Biochemist: The target is the nitrogenase iron-iron protein delta chain from Clostridium pasteurianum.

Target sequence: MEDPSKVQLNQLTDYIMKNCLWQFHSRKWDRERQNEGILTKTKQILLGEEVDLSTPADRCYYADALCLADAYKTEYPWINDMSKDELIQLMQQLKDRIDYVTITGSLNAELTDPRY

Starting minibinder: GKEEFDKMIKQVEEGIEKLEELKKKLKEKKKNGDLSEDDKELLMDVRDAIFDNKKFKRTLQIAKRAGRDDKIEVFEEIVKMLEDNVEELEKRL

The predicted pose of the binder on its target:
């Protein structure tokens, strides 16, 4: 039987891979920087924490993070019942997974971009 | 308030209309074999902009529903950035 936390991580990962391209992220943007900015802010929104909006880039990341956090709470209601510590751990695992996919599969991601 | 979000949503919707018009013109050029290399790059940028504007319209709807009046300046800044991009793309055609 698969570990429930692995199932949860796979669901959140699959959502991003199938449904989310970051706003203001054309072929010309640094995806690792976007991943860090957007996923950090998504975590903060889900935890009810304050979000840093100091730079224009942070504000754009916030816009994407708001959409992602809303989608996660809607599509995966179990996230609303997680403890704070569990959510922090899950979101860190998600970031690591997305960073890994970005580094190892960047060409494949371009081929599956739903905008083209 | 809600009126400010509705105004921003309408501004983004107007941008989407302009972008869809640009896309239509570029697709007609492609069909006629008149699509230059600059036009191909523009078409890709227009498609990106349509995606960005449609996604941000969704962001504004969420922010309106959630009562994010404390972040209104952030959303206004992004609307301006999106509008400026649409104007730039229109100039490239």
């Amino acid at each position: 039987m698969e570990d429930p936390s692995k199932v949860q991580l796979n669901q959140l990962t699959d959502y991003i891979m199938k449904n989310c391209l970051w706003q203001f992220h054309s072929r010309k943007w640094d995806r690792e920087r976007q991943n860090e900015g957007i996923l950090t802010k998504t975590k903060q929104i889900l935890l009810g924490e304050e979000v840093d909006l100091s730079t224009p880039a942070d504000r754009c990341y916030y816009a994407d993070a708001l959409c992602l956090a809303d989608a996660y709470k809607t599509e995966y209601p179990w996230i609303n019942d997680m403890s704070k510590d569990e959510l922090i751990q899950l979101m860190q695992q998600l970031k690591d997974r997305i960073d890994y996919v970005t580094i190892t599969g960047s060409l494949n991601a371009e081929l599956t971009d739903p905008r083209y | 308030g809600k009126e400010e979000f509705d105004k921003m949503i309408k501004q983004v919707e107007e941008g989407i209309e302009k972008l869809e018009e640009l896309k239509k013109k570029l697709k007609e050029k492609k069909k006629n074999g008149d699509l230059s290399e600059d036009d191909k790059e523009l078409l890709m940028d227009v498609r990106d902009a349509i995606f960005d504007n449609k996604k941000f319209k969704r962001t504004l709807q969420i922010a309106k529903r959630a009562g994010r009046d404390d972040k209104i300046e952030v959303f206004e800044e992004i609307v301006k950035m999106l509008e400026d991009n649409v104007e730039e793309l229109e100039k490239r055609l």

Structural biologist: All structures and binding effects here are computed predictions, not experimental measurements.

Biochemist: Is the binder substitution p.Met81Leu good or bad for binding?

Structural biologist: Neither, by prediction, so the starting design remains the running best. Met81, on binder helix 3, rests against target Cys60. Leucine is also hydrophobic, but the variant cannot be placed reliably on the target, so its contacts are unknown.

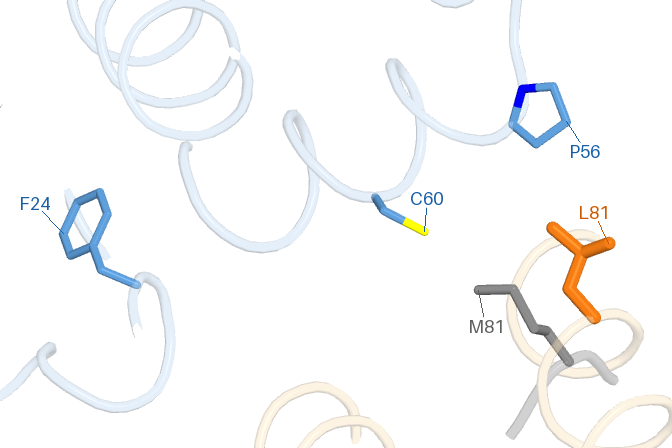
p.Met81Leu near target Phe24, Pro56 and Cys60, with the old side chain gray, the new one orange and target residues blue. Dashes in these pictures mark polar contacts in a single prediction; the text goes by what most predictions agree on, which may be fewer bonds.

Biochemist: Does the p.Phe51Lys variant outperform the running best?

Structural biologist: No, they are predicted to perform alike, and Phe51 stays. From binder helix 2, its ring lies against target Leu21 and Arg115. Lysine replaces that ring with a flexible, charged chain, but the modelled complex is too uncertain to explain why this matters so little.

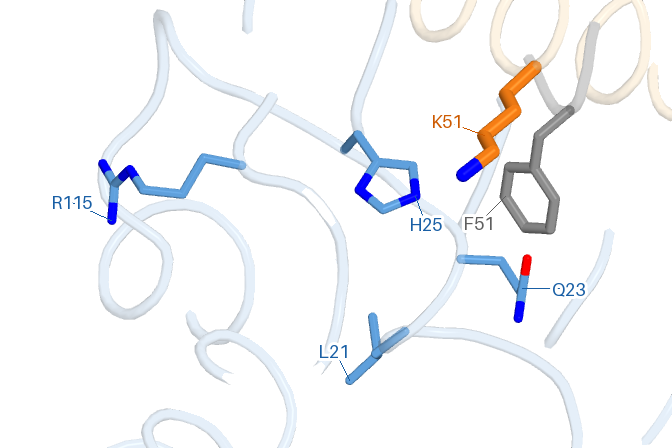
p.Phe51Lys with target Leu21, Gln23, His25 and Arg115.

Biochemist: If we make p.Ile78Leu, do we lose affinity?

Structural biologist: No, predicted affinity rises greatly, and this becomes the running best. Ile78, on binder helix 3, contacts target Phe24 and Arg59. Leucine keeps both and also reaches target Cys60. The side chains are the same size, so moving the branch farther from the backbone probably gives a better fit.

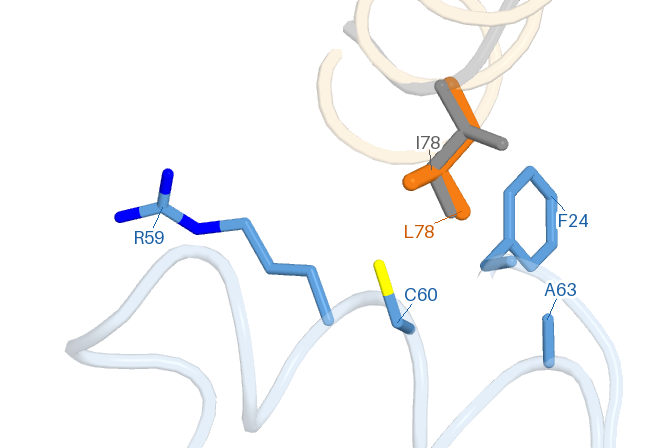
p.Ile78Leu among target Phe24, Arg59, Cys60 and Ala63.

Biochemist: Quick question: does p.Phe56Leu improve binding?

Structural biologist: No, predicted binding stays about the same, so Phe56 remains. Its ring, on binder helix 2, meets target Phe24 and Ala63, whereas leucine only grazes target Gln23. Among other shifts, binder Lys55 loses its salt bridge to target Asp64, while binder Arg47 gains a hydrogen bond to the backbone of target Arg115. These changes may offset each other.

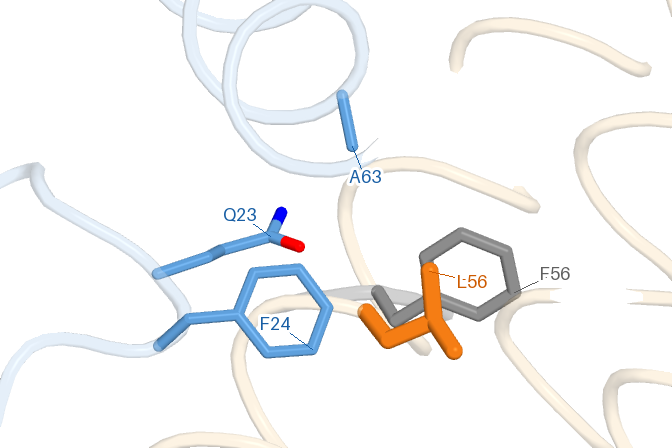
p.Phe56Leu beside target Gln23, Phe24 and Ala63.

Biochemist: Is the effect of p.Leu78Glu on affinity positive, negative, or null?

Structural biologist: Strongly negative in the prediction, so binder Leu78 stays. No dependable arrangement emerges for the variant. Leucine nestles against target Phe24, Arg59 and Cys60, and burying a carboxylate there probably costs more than the nearby arginine could repay.

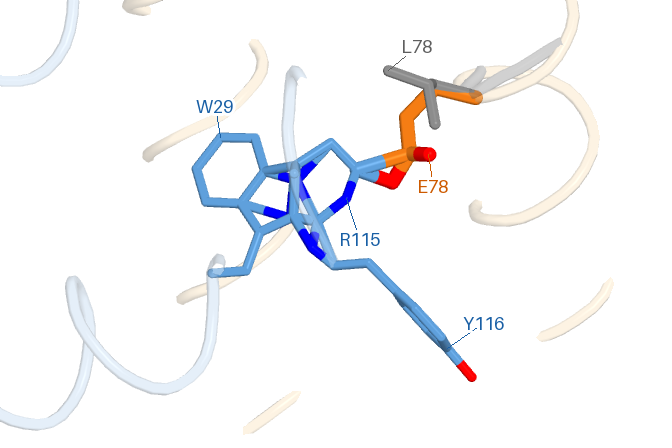
p.Leu78Glu with target Trp29, Arg115 and Tyr116, the old binder overlaid on the new pose.

Biochemist: True or false: p.Lys71Tyr strengthens binding.

Structural biologist: False; predicted binding gets much weaker, and Lys71 is kept. From a binder loop, it lies against target Leu53 and Tyr62 and forms a salt bridge with target Glu50. Tyrosine's contacts are uncertain, but losing the charge or adding a rigid ring could be responsible.

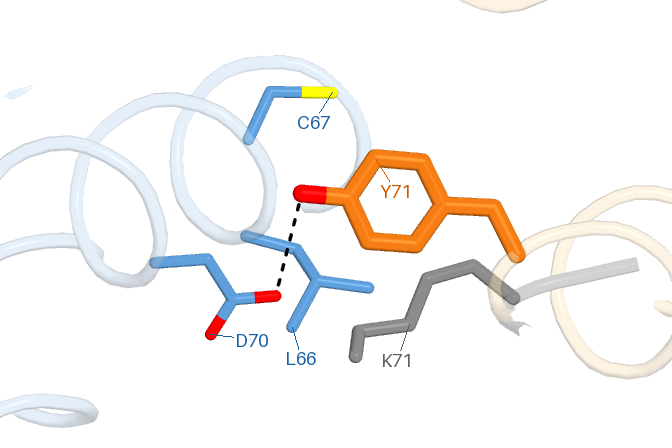
p.Lys71Tyr with target Leu66, Cys67 and Asp70, the old binder overlaid on the new pose.

Biochemist: Good or bad for binding: p.Arg65Lys?

Structural biologist: Neither, in the model, so Arg65 stays on binder helix 2. It forms a salt bridge with target Asp70, while the shorter lysine finds no lasting partner. Binder Phe75 also loses touch with target Tyr62. That salt bridge seems dispensable, perhaps because binder Arg58 pairs with the same aspartate.

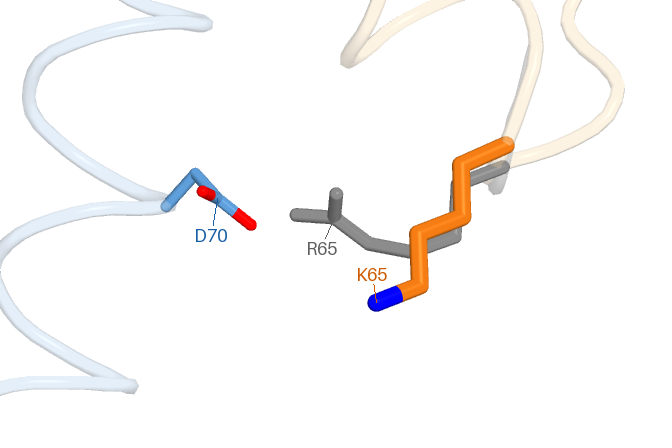
p.Arg65Lys and target Asp70.

Biochemist: Does p.Asp48Glu/p.Arg68Lys/p.Lys80Glu outperform the running best?

Structural biologist: Yes, it is predicted to bind better, and all three substitutions carry forward. On binder helix 2, Asp48 forms a salt bridge with target Arg115. The longer glutamate keeps it and adds hydrogen bonds to target Tyr116 and the backbone of target Arg27. Binder Met44 also gains contact with that tyrosine.

Binder loop residue 68 only brushes target Tyr62 and Leu66 either way, and position 80, on helix 3, has no persistent contact before or after. Glutamate's reach at 48 is a tempting explanation, but this step cannot separate the substitutions.

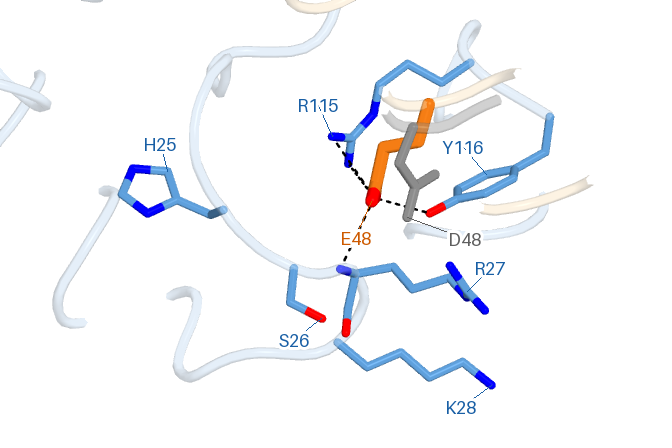
p.Asp48Glu with target Ser26, Arg27, Arg115 and Tyr116.

Biochemist: If we make p.Ile62Leu, do we lose affinity?

Structural biologist: Yes, predicted affinity falls sharply, so Ile62 stays. On binder helix 2, it touches target Cys67 and Asp70; leucine keeps only the cysteine. Farther away, binder Glu41 loses its salt bridge to target Arg27, and binder Met44 separates from target Arg27 and Tyr116. The altered branching may change how the whole helix sits.

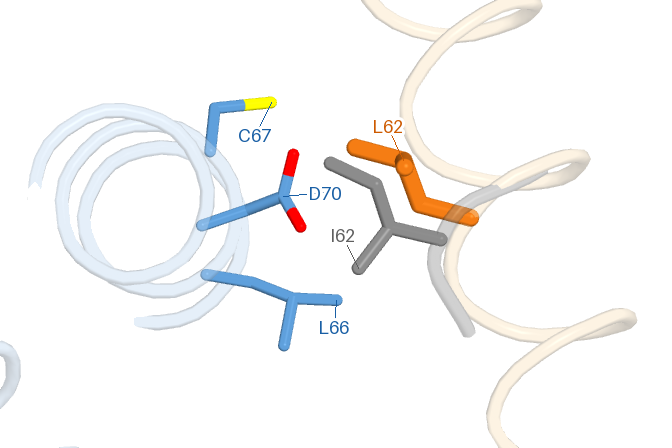
p.Ile62Leu beside target Leu66, Cys67 and Asp70.

Biochemist: Quick question: does p.Leu78Glu help in the current running best?

Structural biologist: No, it is again predicted to bind far worse and is dropped. The variant has no trustworthy placement, but the repeat suggests that the patch formed by target Phe24, Arg59 and Cys60 needs a nonpolar partner.

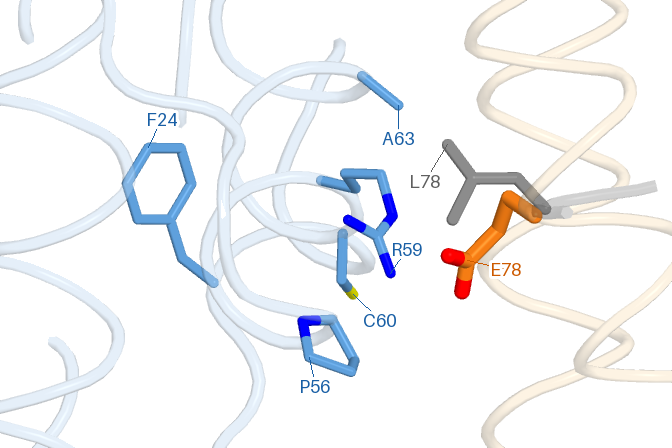
p.Leu78Glu with target Phe24, Arg59, Cys60 and Ala63.

Biochemist: Is the effect of p.Arg58Met positive, negative, or null?

Structural biologist: Essentially null for predicted affinity, so Arg58 remains. From binder helix 2, it touches target Cys67 and pairs with target Asp70, while methionine makes no sustained contact. Salt bridges from binder Glu48 and Asp52 to target Arg115 also disappear. New packing may compensate, including binder Phe51 against target Leu21 and binder Ile62 against target Leu66.

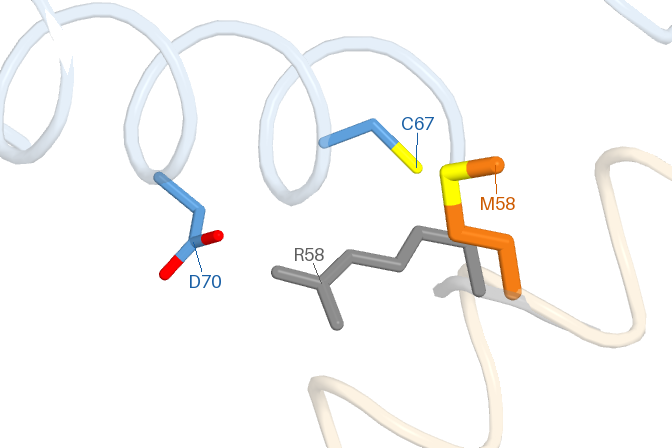
p.Arg58Met near target Cys67 and Asp70.

Biochemist: True or false: p.Asp52His/p.Thr59Phe/p.Lys68Trp strengthens binding.

Structural biologist: False; modelled binding gets far weaker, and none is kept. On binder helix 2, Asp52 pairs with target Arg115, while Thr59 hydrogen-bonds to target Gln23 and the backbone of target Ala63. Binder Lys68 merely skims the surface. The larger rings may crowd the interface, but their positions are unresolved, and no single substitution can be blamed.

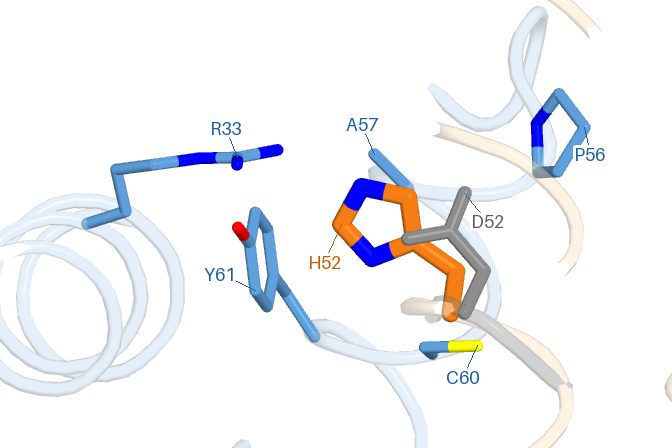
p.Asp52His with target Arg33, Pro56, Cys60 and Tyr61, the old binder overlaid on the new pose.

Biochemist: Good or bad for binding: p.Thr59Ile?

Structural biologist: Neither, by prediction, so binder Thr59 stays. Isoleucine gives up threonine's hydrogen bonds but sits against target Ala63 and Cys67, and the backbone of binder Asp52 picks up a hydrogen bond to target Gln23. The hydroxyl appears replaceable when a similarly branched side chain fills the space.

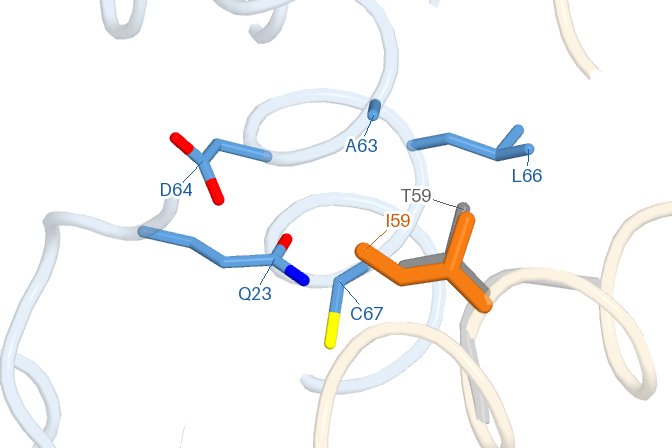
p.Thr59Ile among target Gln23, Ala63, Leu66 and Cys67.

Biochemist: Does p.Lys55Leu outperform the running best?

Structural biologist: No, their computed binding is alike, and Lys55 stays on binder helix 2. Here it hydrogen-bonds to the backbone of target Cys20 and lies along target Gln23 and Cys67. Leucine keeps that packing and adds target Leu21, though the hydrogen bond and some salt bridges elsewhere vanish. Much of lysine's contribution may come from its hydrocarbon stem.

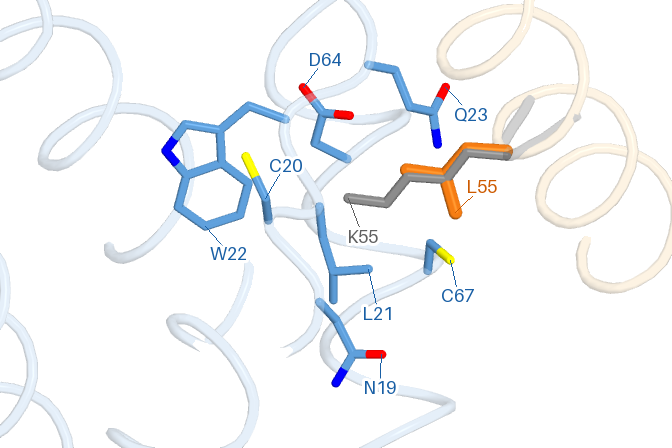
p.Lys55Leu with target Cys20, Leu21, Gln23 and Cys67.

Biochemist: If we make p.Lys68Ile, do we lose affinity?

Structural biologist: No, we gain predicted affinity, and this becomes the running best. In the binder loop, lysine hardly reaches target Tyr62 and Leu66, whereas isoleucine settles against that leucine. Turning a glancing contact into hydrophobic packing probably explains the gain.

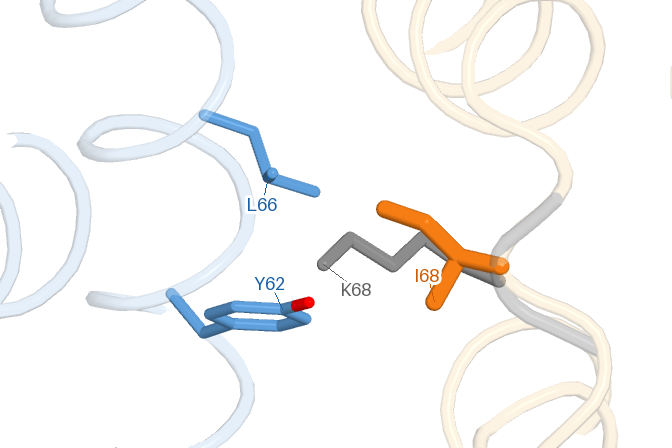
p.Lys68Ile beside target Tyr62 and Leu66.

Biochemist: Quick question: does the reversion p.Glu48Asp improve binding?

Structural biologist: No, predicted binding stays about the same, so binder Glu48 is retained. Aspartate keeps the salt bridge that glutamate now makes with target Arg27, but loses the hydrogen bonds to that residue's backbone and to target Tyr116. Binder Asp52 and Asn85 gain hydrogen bonds with target His25, possibly compensating. This cautions against crediting the earlier triple substitution's gain to Glu48 alone.

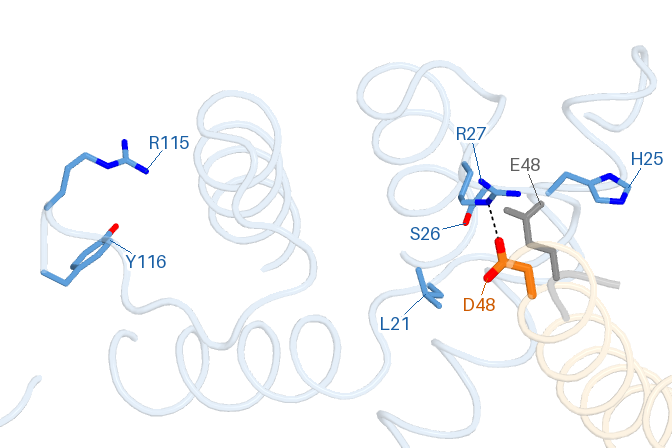
p.Glu48Asp with target His25, Arg27, Arg115 and Tyr116.

Biochemist: Is the effect of p.Glu48Thr/p.Lys55Trp/p.Phe56Gln positive, negative, or null?

Structural biologist: Strongly negative for predicted affinity, so the set is discarded. It removes the binder charges that pair with target Arg27 and Asp64, plus the ring lying against target Gln23, Phe24 and Ala63. Those losses or tryptophan's bulk could matter, but the new geometry is unreliable and the effects cannot be separated.

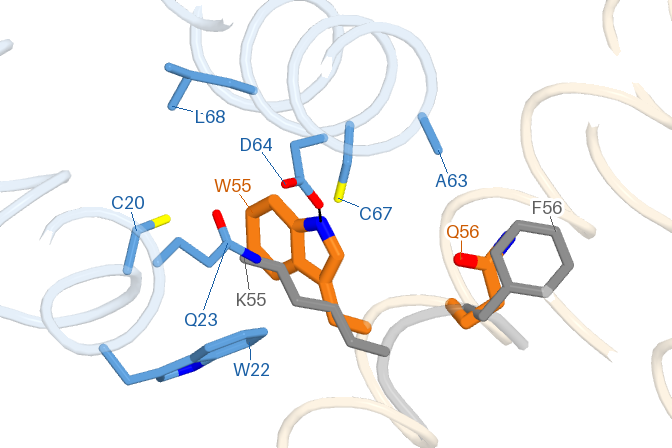
p.Lys55Trp/p.Phe56Gln with target Gln23, Ala63, Asp64 and Cys67.

Biochemist: Which design is best overall?

Structural biologist: The one carrying p.Asp48Glu/p.Arg68Ile/p.Ile78Leu/p.Lys80Glu relative to the start. It is predicted to bind far better than the starting design, with a confidently modelled interface.

Its sequence is: GKEEFDKMIKQVEEGIEKLEELKKKLKEKKKNGDLSEDDKELLMDVREAIFDNKKFKRTLQIAKRAGIDDKIEVFEELVEMLEDNVEELEKRL

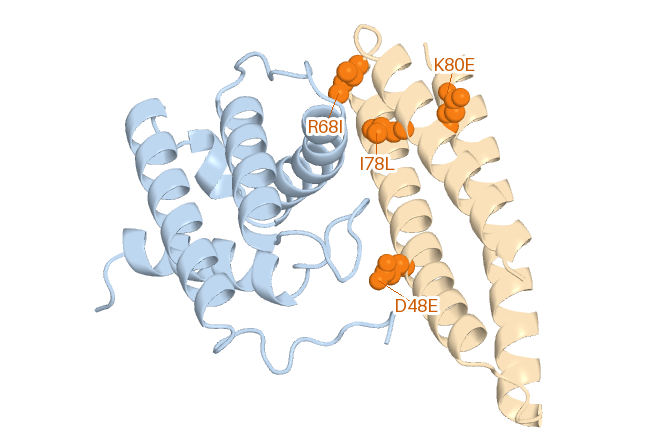
The whole final complex, with the target pale blue, the binder pale orange and side chains that differ from the start as orange spheres.

Biochemist: What does this target want from a binder?

Structural biologist: The predictions favor well-fitted hydrophobic side chains: leucine at binder position 78 against target Phe24, Arg59 and Cys60, isoleucine at 68 against target Leu66, and isoleucine at 62 against target Cys67 and Asp70. Shape matters, since the same isoleucine-to-leucine swap helps greatly at 78 and hurts greatly at 62.

Around these, the favored design places acidic binder residues 41, 45 and 48 toward target Arg27, with either aspartate or glutamate serving at 48, and keeps binder Lys71 against target Leu53 and Tyr62. Binder positions 55, 56, 58, 59 and 65 each tolerate the single substitution tried, without predicted gain.

The predictions argue against glutamate at binder position 78, leucine at 62 and tyrosine at 71, and against the combined changes that put bulky rings into helix 2 while removing its polar contacts.